Biochemist: Our target is a DKNYY domain-containing protein from Bacteroidales: FTLLGRGYAKDNFRVFYKGQKIDGATASSFTLLGRGYAKDNFRVFYKGMKIENAASSSFVVLDNGYAKDTFNTYYKGRKI

The starting binder is an antibody Fv: VH: EVQLLESGGGLVQPGGSLRLTCATSGFTFSDAYMSWVRQAPGKGLEWVSSYDVDDDSTYYADSVKGRFTISRDNSKSTLSLHMNSLRAEDSALYFCAKGDETSEYLGAFDSWGQGTLVTVSS VL: DIQMTQSPSTLSASVGDRVTITCRASQSINKYLAWYQQKPGKAPKLLIYTVSKLQSGVPSRFSGSGSGTEFTLTISSLQPDDFATYYCQHGLDYPATFGQGTKVEIK

Predicted starting complex, target first:
């Protein structure tokens, strides 16, 4: 059990946000992006919640709670 | 250039209230992780409160919980600390501190103000 | 809460000495450790962040190391400007607590 910081933690198999398991997160590739965002090789998360249809490989965090991937822009985890 | 300037300190009686203000410039205030850190005379640094810009959450040291309120005004680029029910042990120099805007973690205060002195005395 | 314990509390040294200050966390703080220098009447100054990364403008005689729960700040050859109080601080989670400080003074 390892604290990752910013409310995230993991063990060898599971990832947690503020003590709650994140379904579908891949512990071995899980990394923090800052500003409440995190990702693994396949999915992007904001504050422990999966962002539907976000492209993990192109996802970048911007200023003021914004983020983007190749296809969309996001504000505090919501597609806009 | 990053600038932080604290004000609002002074002499106050136990049980009194003060509002500290930190005027800022030279960075995007709405993105910054801002904190208050205090230092009693001859003592070490004590983290007091932080404003987490990611979700607008506020955090407090146990010693000040329920008595102090951190807030910010993005239109004026100012951080505030509203202090109520002041005690002698709150007497300290209060610093405004800026965290790294891109940091994955809390801290690494890369800019500090000069501090504003609060003295709680009968 | 994560407690940060520094040792020693006070250290007497001469110009040219190698100085080592230790910081221990009550639980693993990963890489989220910073060091500050403070001179009397002045605000703290960030020296090192993320365990070992020097802040811009900090002399290379300062270095940091460690991981998990035990960290060190090293000054390879103490200079007159280095007589000050040093603090470690974790940034893993709230509260982001400081060590109690280490005063480095002239022998």
């Amino acid at each position: 059990f390892t604290l990752l910081g910013r409310g995230y933690a993991k063990d060898n198999f599971r990832v947690f946000y503020k003590g709650q398991k994140i379904d579908g997160a891949t512990a071995s590739s899980f990394t923090l992006l800052g500003r409440g965002y995190a990702k693994d090789n396949f999915r992007v998360f904001y504050k422990g919640m999966k962002i539907e249809n976000a492209a993990s490989s192109s996802f970048v965090v911007l200023d003021n709670g914004y983020a983007k991937d190749t296809f969309n822009t996001y504000y505090k985890g919501r597609k806009i | 250039e990053v600038q932080l300037l604290e004000s609002g300190g002074g002499l106050v009686q136990p049980g009194g209230s003060l509002r500290l203000t930190c005027a800022t410039s030279g960075f995007t205030f709405s993105d910054a992780y801002m904190s208050w850190v205090r230092q009693a005379p001859g003592k070490g640094l004590e983290w007091v409160s932080s404003y987490d810009v990611d979700d607008d959450s506020t955090y407090y040291a146990d010693s000040v919980k329920g008595r102090f309120t951190i807030s910010r005004d993005n239109s004026k680029s100012t951080l505030s600390l509203h202090m109520n029910s002041l005690r002698a042990e709150d007497s300290a120099l209060y610093f405004c501190a800026k965290g790294d805007e891109t940091s994955e973690y809390l801290g690494a205060f890369d800019s500090w103000g000069q501090g504003t002195l609060v003295t709680v005395s009968s | 809460d994560i407690q940060m314990t520094q040792s020693p509390s006070t250290l007497s040294a001469s110009v040219g000495d190698r100085v080592t200050i230790t910081c221990r966390a009550s639980q693993s703080i990963n890489k989220y450790l910073a060091w500050y220098q403070q001179k009397p009447g002045k605000a703290p100054k960030l020296l090192i962040y993320t365990v070992s990364k020097l802040q811009s403008g900090v002399p290379s005689r300062f270095s940091g190391s460690g991981s998990g729960t035990e960290f060190t700040l090293t000054i390879s050859s103490l200079q007159p400007d280095d007589f000050a109080t040093y603090y470690c601080q974790h940034g893993l989670d709230y509260p982001a607590t400081f060590g109690q400080g280490t005063k480095v003074e002239i022998k």

Where do they meet?

Structural biologist: Every structure and binding effect here is predicted by computation, not measured experimentally. I label antibody residues heavy or light, numbered sequentially along each chain; unlabelled residues are the target's. The site combines strands with basic loops. Initially, heavy Y33 rests against R6 and R35, heavy D54 forms a salt bridge with R6, and light L92 lies against L3 and G5.

Biochemist: What comes of heavy G99I and T102S with light L92P and Y94F?

Structural biologist: They are expected to help, and carry forward. Light P92 gives up leucine's L3 contact, keeps G5, and adds packing and backbone hydrogen bonds with R6. Light F94 newly meets R6, heavy I99 grazes it, and heavy E101 gains a salt bridge to it. Heavy 102 still lacks a steady partner. Proline may hold the backbone ready for R6, though no mutation is isolated.

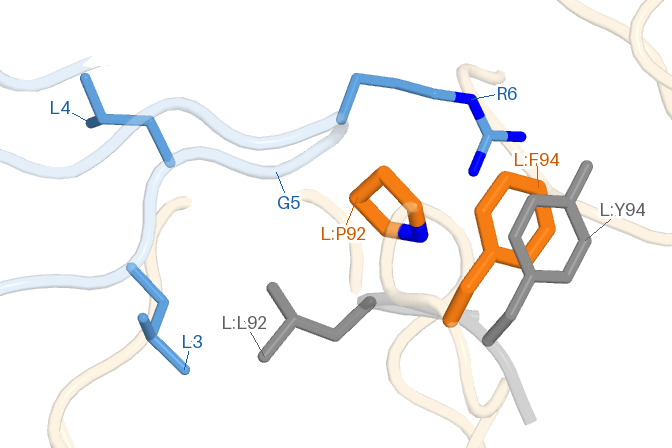
Light L92P and Y94F beside L3, G5 and R6, with old side chains gray, new ones orange and target residues blue. The close-ups each come from a single predicted structure, whose polar contacts are dashed; the text follows the consensus of the predictions, so the two can differ.

Biochemist: And heavy Y105R with light N30G?

Structural biologist: The modelled interaction gets stronger, so both stay. Light G30 retains the backbone hydrogen bond with L3 but loses asparagine's packing against L4. Neither residue at heavy 105 steadily touches the target, so the contacts don't explain the gain.

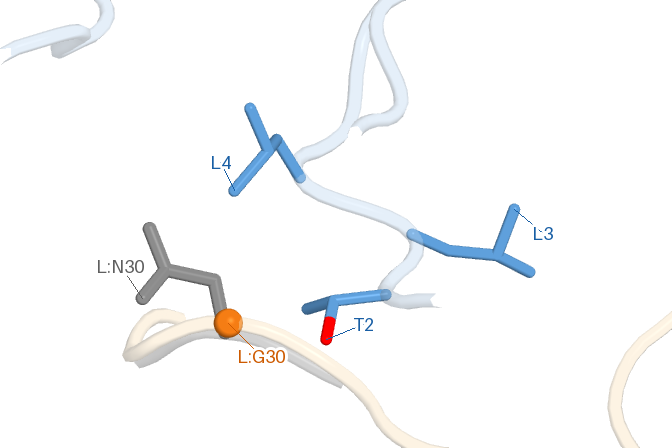
Light N30G near T2, L3 and L4.

Biochemist: How about heavy D54E with light K31Y?

Structural biologist: The calculation strongly disfavors them. Heavy E54 preserves the aspartate's current links, a salt bridge with R35 and a hydrogen bond to K76, and adds R35 packing. Light 31 only brushes T31 either way. Light D93 loses contact with G5, which hardly explains so large a setback.

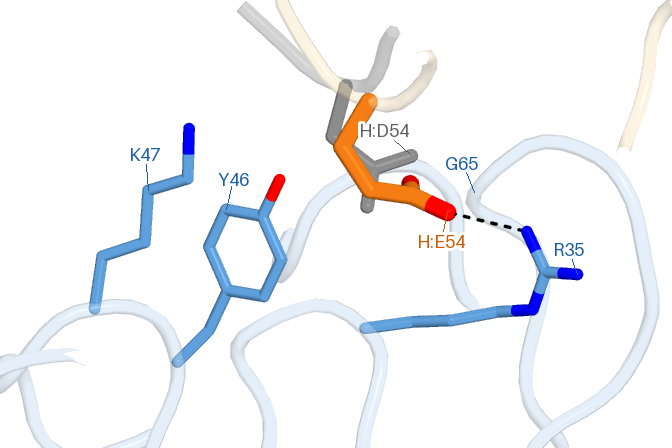
Heavy D54E near R35, Y46 and K47.

Biochemist: What about heavy S103N with light S28N, G30D and P92E?

Structural biologist: They are expected to hurt badly, and no reliable pose emerges. Previously, heavy S103 touched L33, light S28 and G30 paired with L3's backbone, and light P92 with R6's. Disturbing those backbone pairings could be the cause.

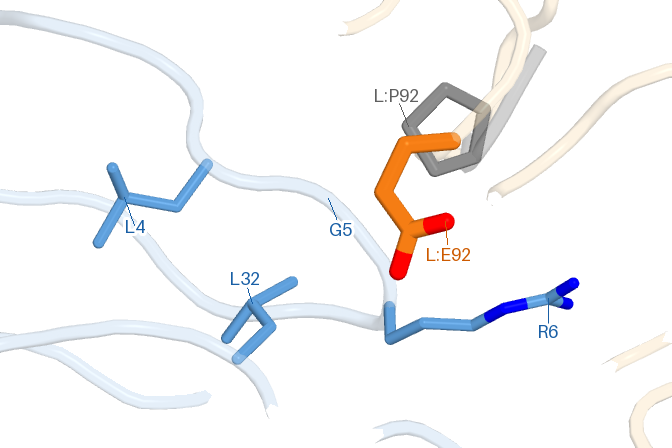
Light P92E with L4, G5, R6 and L32.

Biochemist: Then heavy D31Q and E101Y with light G30M and K31S?

Structural biologist: The modelled interaction gets much weaker, and the antibody's placement is uncertain. Heavy D31 and E101 had salt bridges with R35 and R6 respectively, which neutral replacements cannot form. That may matter, but so might the light-chain mutations beside L3 and T31.

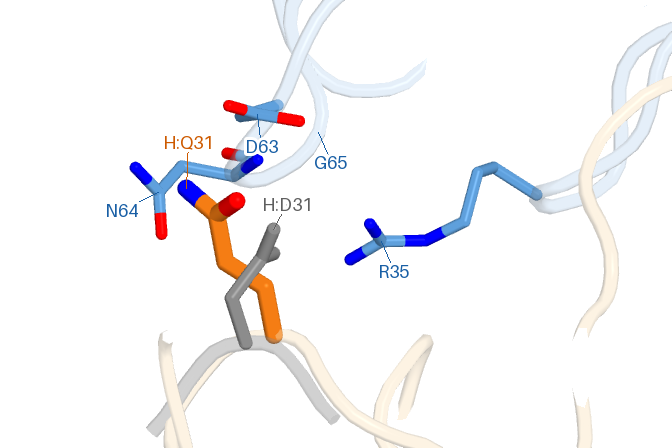
Heavy D31Q, overlaid on the earlier pose, near R35, D63 and N64.

Biochemist: How do heavy D52N and L106P with light P92L fare?

Structural biologist: They are heavily disfavored by the calculation, leaving no trustworthy pose. The original residues supplied a salt bridge to K47, packing against L32 and backbone bonds to R6, respectively. Lost charge or reshaped loops could each contribute.

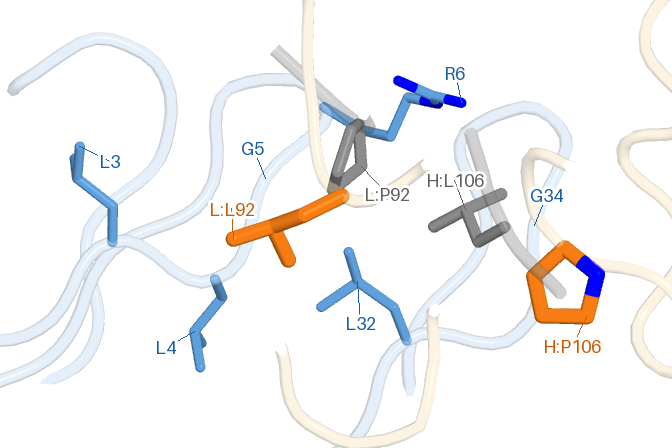
Light P92L and heavy L106P with G5, R6, L32 and G34.

Biochemist: And heavy S103D and L106P with light K31Y and P92L?

Structural biologist: These are expected to hurt greatly. The antibody sits differently: heavy 103 moves from L33 to L4, heavy 106 from L32 to L3, light 31 from T31 to F1 and L3, and light 92 from G5 and R6 to K18. The new contacts apparently cannot replace the old arrangement.

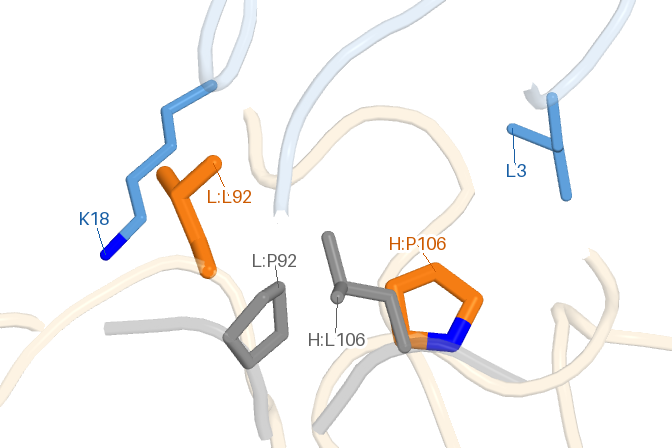
Light P92L and heavy L106P near L3 and K18, with the old binder overlaid on the new pose.

Biochemist: What happens with heavy E101I and light Y32R?

Structural biologist: The modelled interaction gets far weaker, with no dependable pose. Heavy E101 had paired with R6 and leaned on R35, while light Y32 lay against L32. Removing an acid and adding a base probably suits this arginine-bearing site poorly.

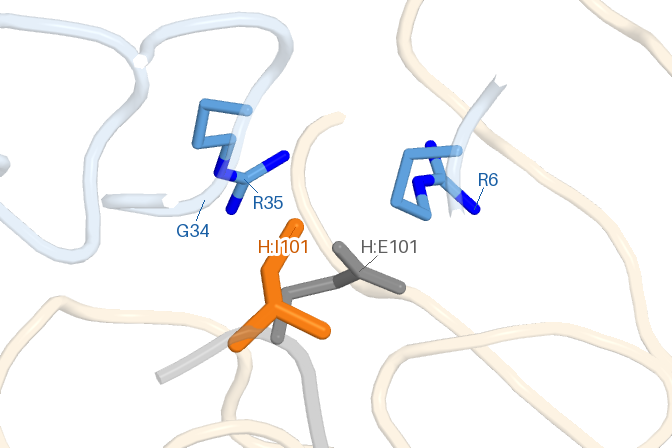
Heavy E101I with R6, G34 and R35.

Biochemist: And heavy D55S and G107S?

Structural biologist: The calculation sharply disfavors the pair. Heavy S107 hydrogen-bonds to R6, which glycine only skimmed, but heavy 55 loses its salt bridge with K47, and heavy D31 its bridge with R35. New hydrogen bonds may not repay those lost charge pairs.

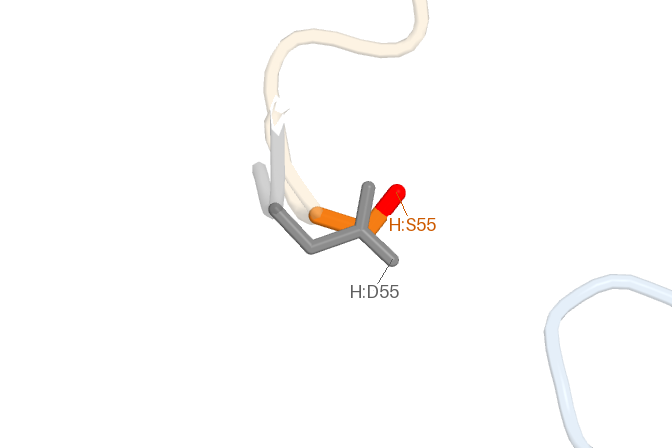
Heavy D55S, with the old binder overlaid on the new pose and no target residue close enough to show.

Biochemist: What about heavy D54E, S57K and D110S?

Structural biologist: They are favored by the calculation and join the best design so far. The longer heavy E54 trades the R35 salt bridge and K76 hydrogen bond for packing against R35, Y46 and K47, hydrogen-bonding to the latter two. Heavy 57 and 110 make no steady contact before or after, but heavy D55 gains a salt bridge with K18, and heavy K98 with D63. Heavy D54E also appears in the disfavored third round, so its companions seem to matter.

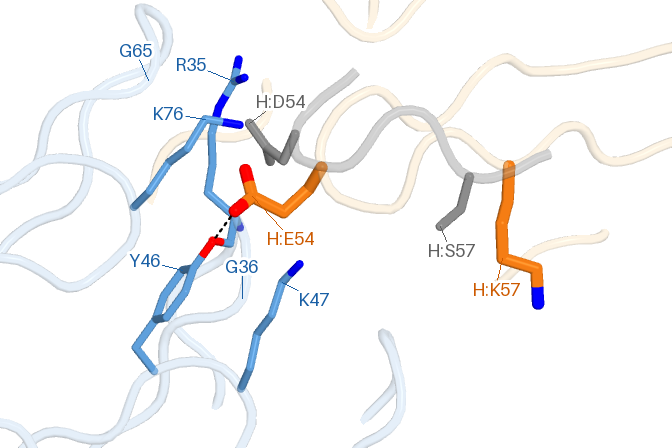
Heavy D54E and S57K with R35, Y46, K47 and K76.

Biochemist: And heavy E54D with light I29V, L33I and P92L?

Structural biologist: That round is expected to hurt. Heavy D54 regains the R35 salt bridge but loses Y46 and its packing on K47. Light L92 keeps a hydrogen bond to R6 while shifting from L32 to L4 and G5. Light 29 and 33 remain without steady contacts. Heavy L106 also leaves L32 and G34, so looser packing there may contribute.

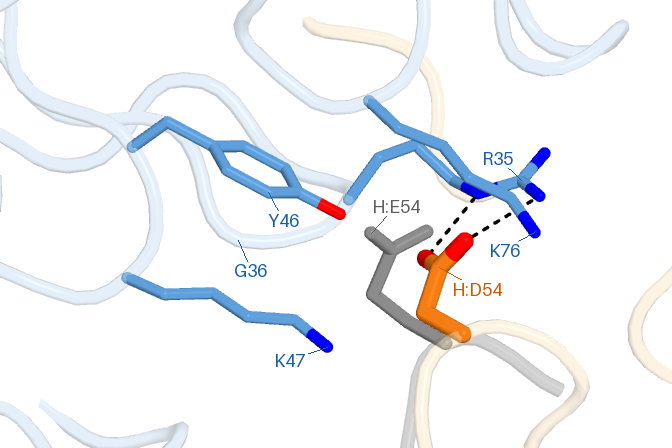
Heavy E54D near R35, Y46 and K47.

Biochemist: How do heavy D100Y and E101S do?

Structural biologist: The modelled interaction gets much weaker. Heavy Y100 removes a like-charge encounter with D63, but also the contact itself. Heavy S101 hydrogen-bonds to R35 instead of forming the R6 salt bridge, and heavy E54 loses packing against Y46 and K47. Those losses plausibly outweigh any relief from repulsion.

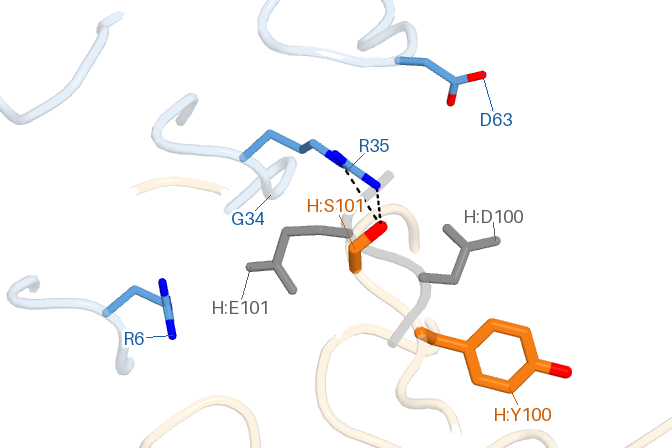
Heavy E101S and D100Y with R6, R35 and D63.

Biochemist: What of heavy E54I and L106G?

Structural biologist: Together they are expected to hurt considerably. Heavy I54 keeps only R35, losing Y46 and K47, while heavy G106 has no side chain to cover L32 and G34. Either loss could matter.

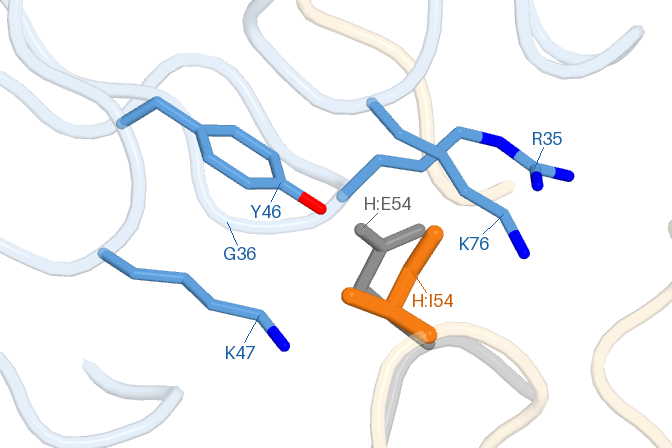
Heavy E54I near R35, Y46 and K47.

Biochemist: And heavy T58A with light D93V?

Structural biologist: The calculation favors them, and both are kept. Light D93 only grazed G5 and R6, whereas valine settles against L3, a plausible hydrophobic match. Heavy 58 has no steady contact either way, though an indirect contribution remains possible.

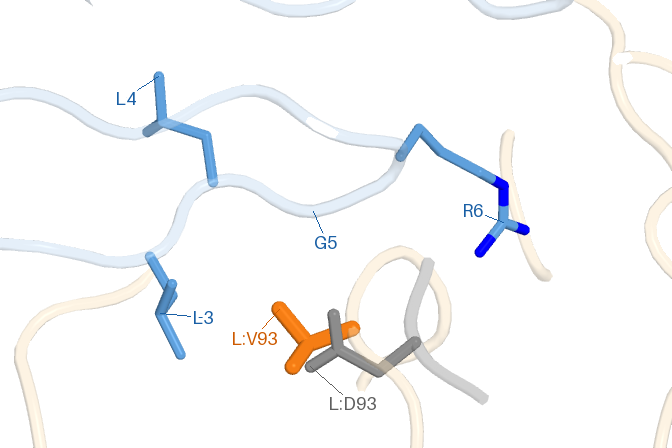
Light D93V beside L3, G5 and R6.

Biochemist: What about heavy D52W and S102H with light F94D?

Structural biologist: They are strongly disfavored by the calculation. Heavy W52 contacts R6 more fully than aspartate did, and light D94 replaces packing against R6 with a salt bridge. However, heavy H102 makes only glancing contacts where serine fitted against L62 and D63, and heavy E54 and D55 lose salt bridges with K76 and K18. Extra bulk may unsettle the wider fit.

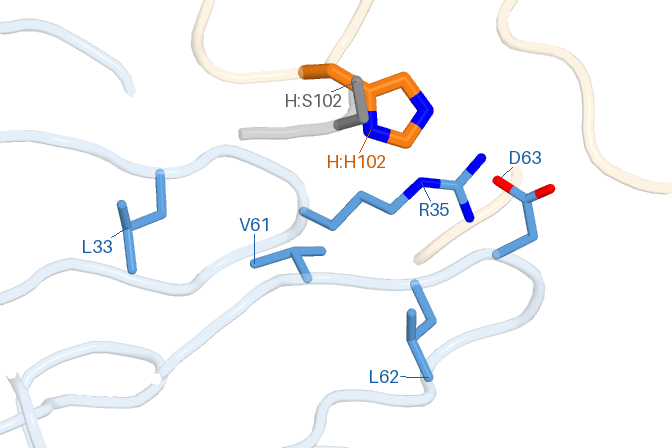
Heavy S102H with L33, R35, V61, L62 and D63.

Biochemist: Which design comes out best overall?

Structural biologist: The one from round fourteen, with a modelled interaction far stronger than at the start. It carries heavy D54E, S57K, T58A, G99I, T102S, Y105R and D110S, plus light N30G, L92P, D93V and Y94F: VH: EVQLLESGGGLVQPGGSLRLTCATSGFTFSDAYMSWVRQAPGKGLEWVSSYDVEDDKAYYADSVKGRFTISRDNSKSTLSLHMNSLRAEDSALYFCAKIDESSERLGAFSSWGQGTLVTVSS VL: DIQMTQSPSTLSASVGDRVTITCRASQSIGKYLAWYQQKPGKAPKLLIYTVSKLQSGVPSRFSGSGSGTEFTLTISSLQPDDFATYYCQHGPVFPATFGQGTKVEIK

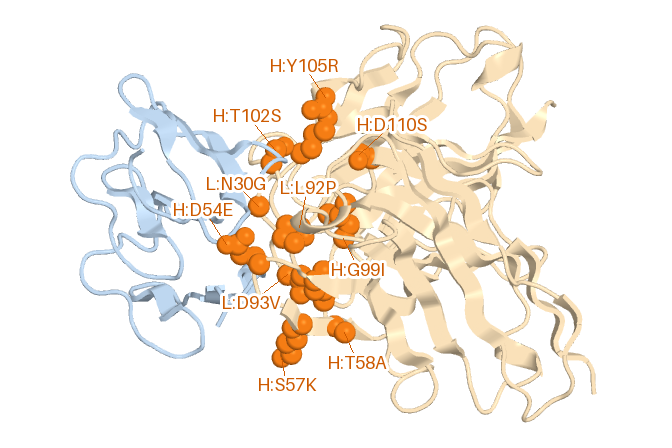
The final complex, target pale blue and binder pale orange, with side chains that differ from the start as orange spheres.

Biochemist: So what does this target want?

Structural biologist: The predictions favor well-placed acids facing its basic loops: heavy E101 at R6, heavy E54 at K47 and K76, and heavy D55 at K18, with the basic heavy K98 opposite D63. They favor hydrophobic or aromatic packing from heavy L106 and light Y32 on L32, light V93 on L3, and heavy Y33 and light F94 on R6. Backbone bonds come from light P92 at R6 and heavy S103 at L33 and V61, next to the small heavy S102.

Because the mutations come in groups, individual preferences are inferences. Still, the predictions argue against removing those acids, replacing light P92 or heavy L106, or enlarging heavy S102 and S103. An added salt bridge is no guarantee of improvement when the surrounding contacts are lost.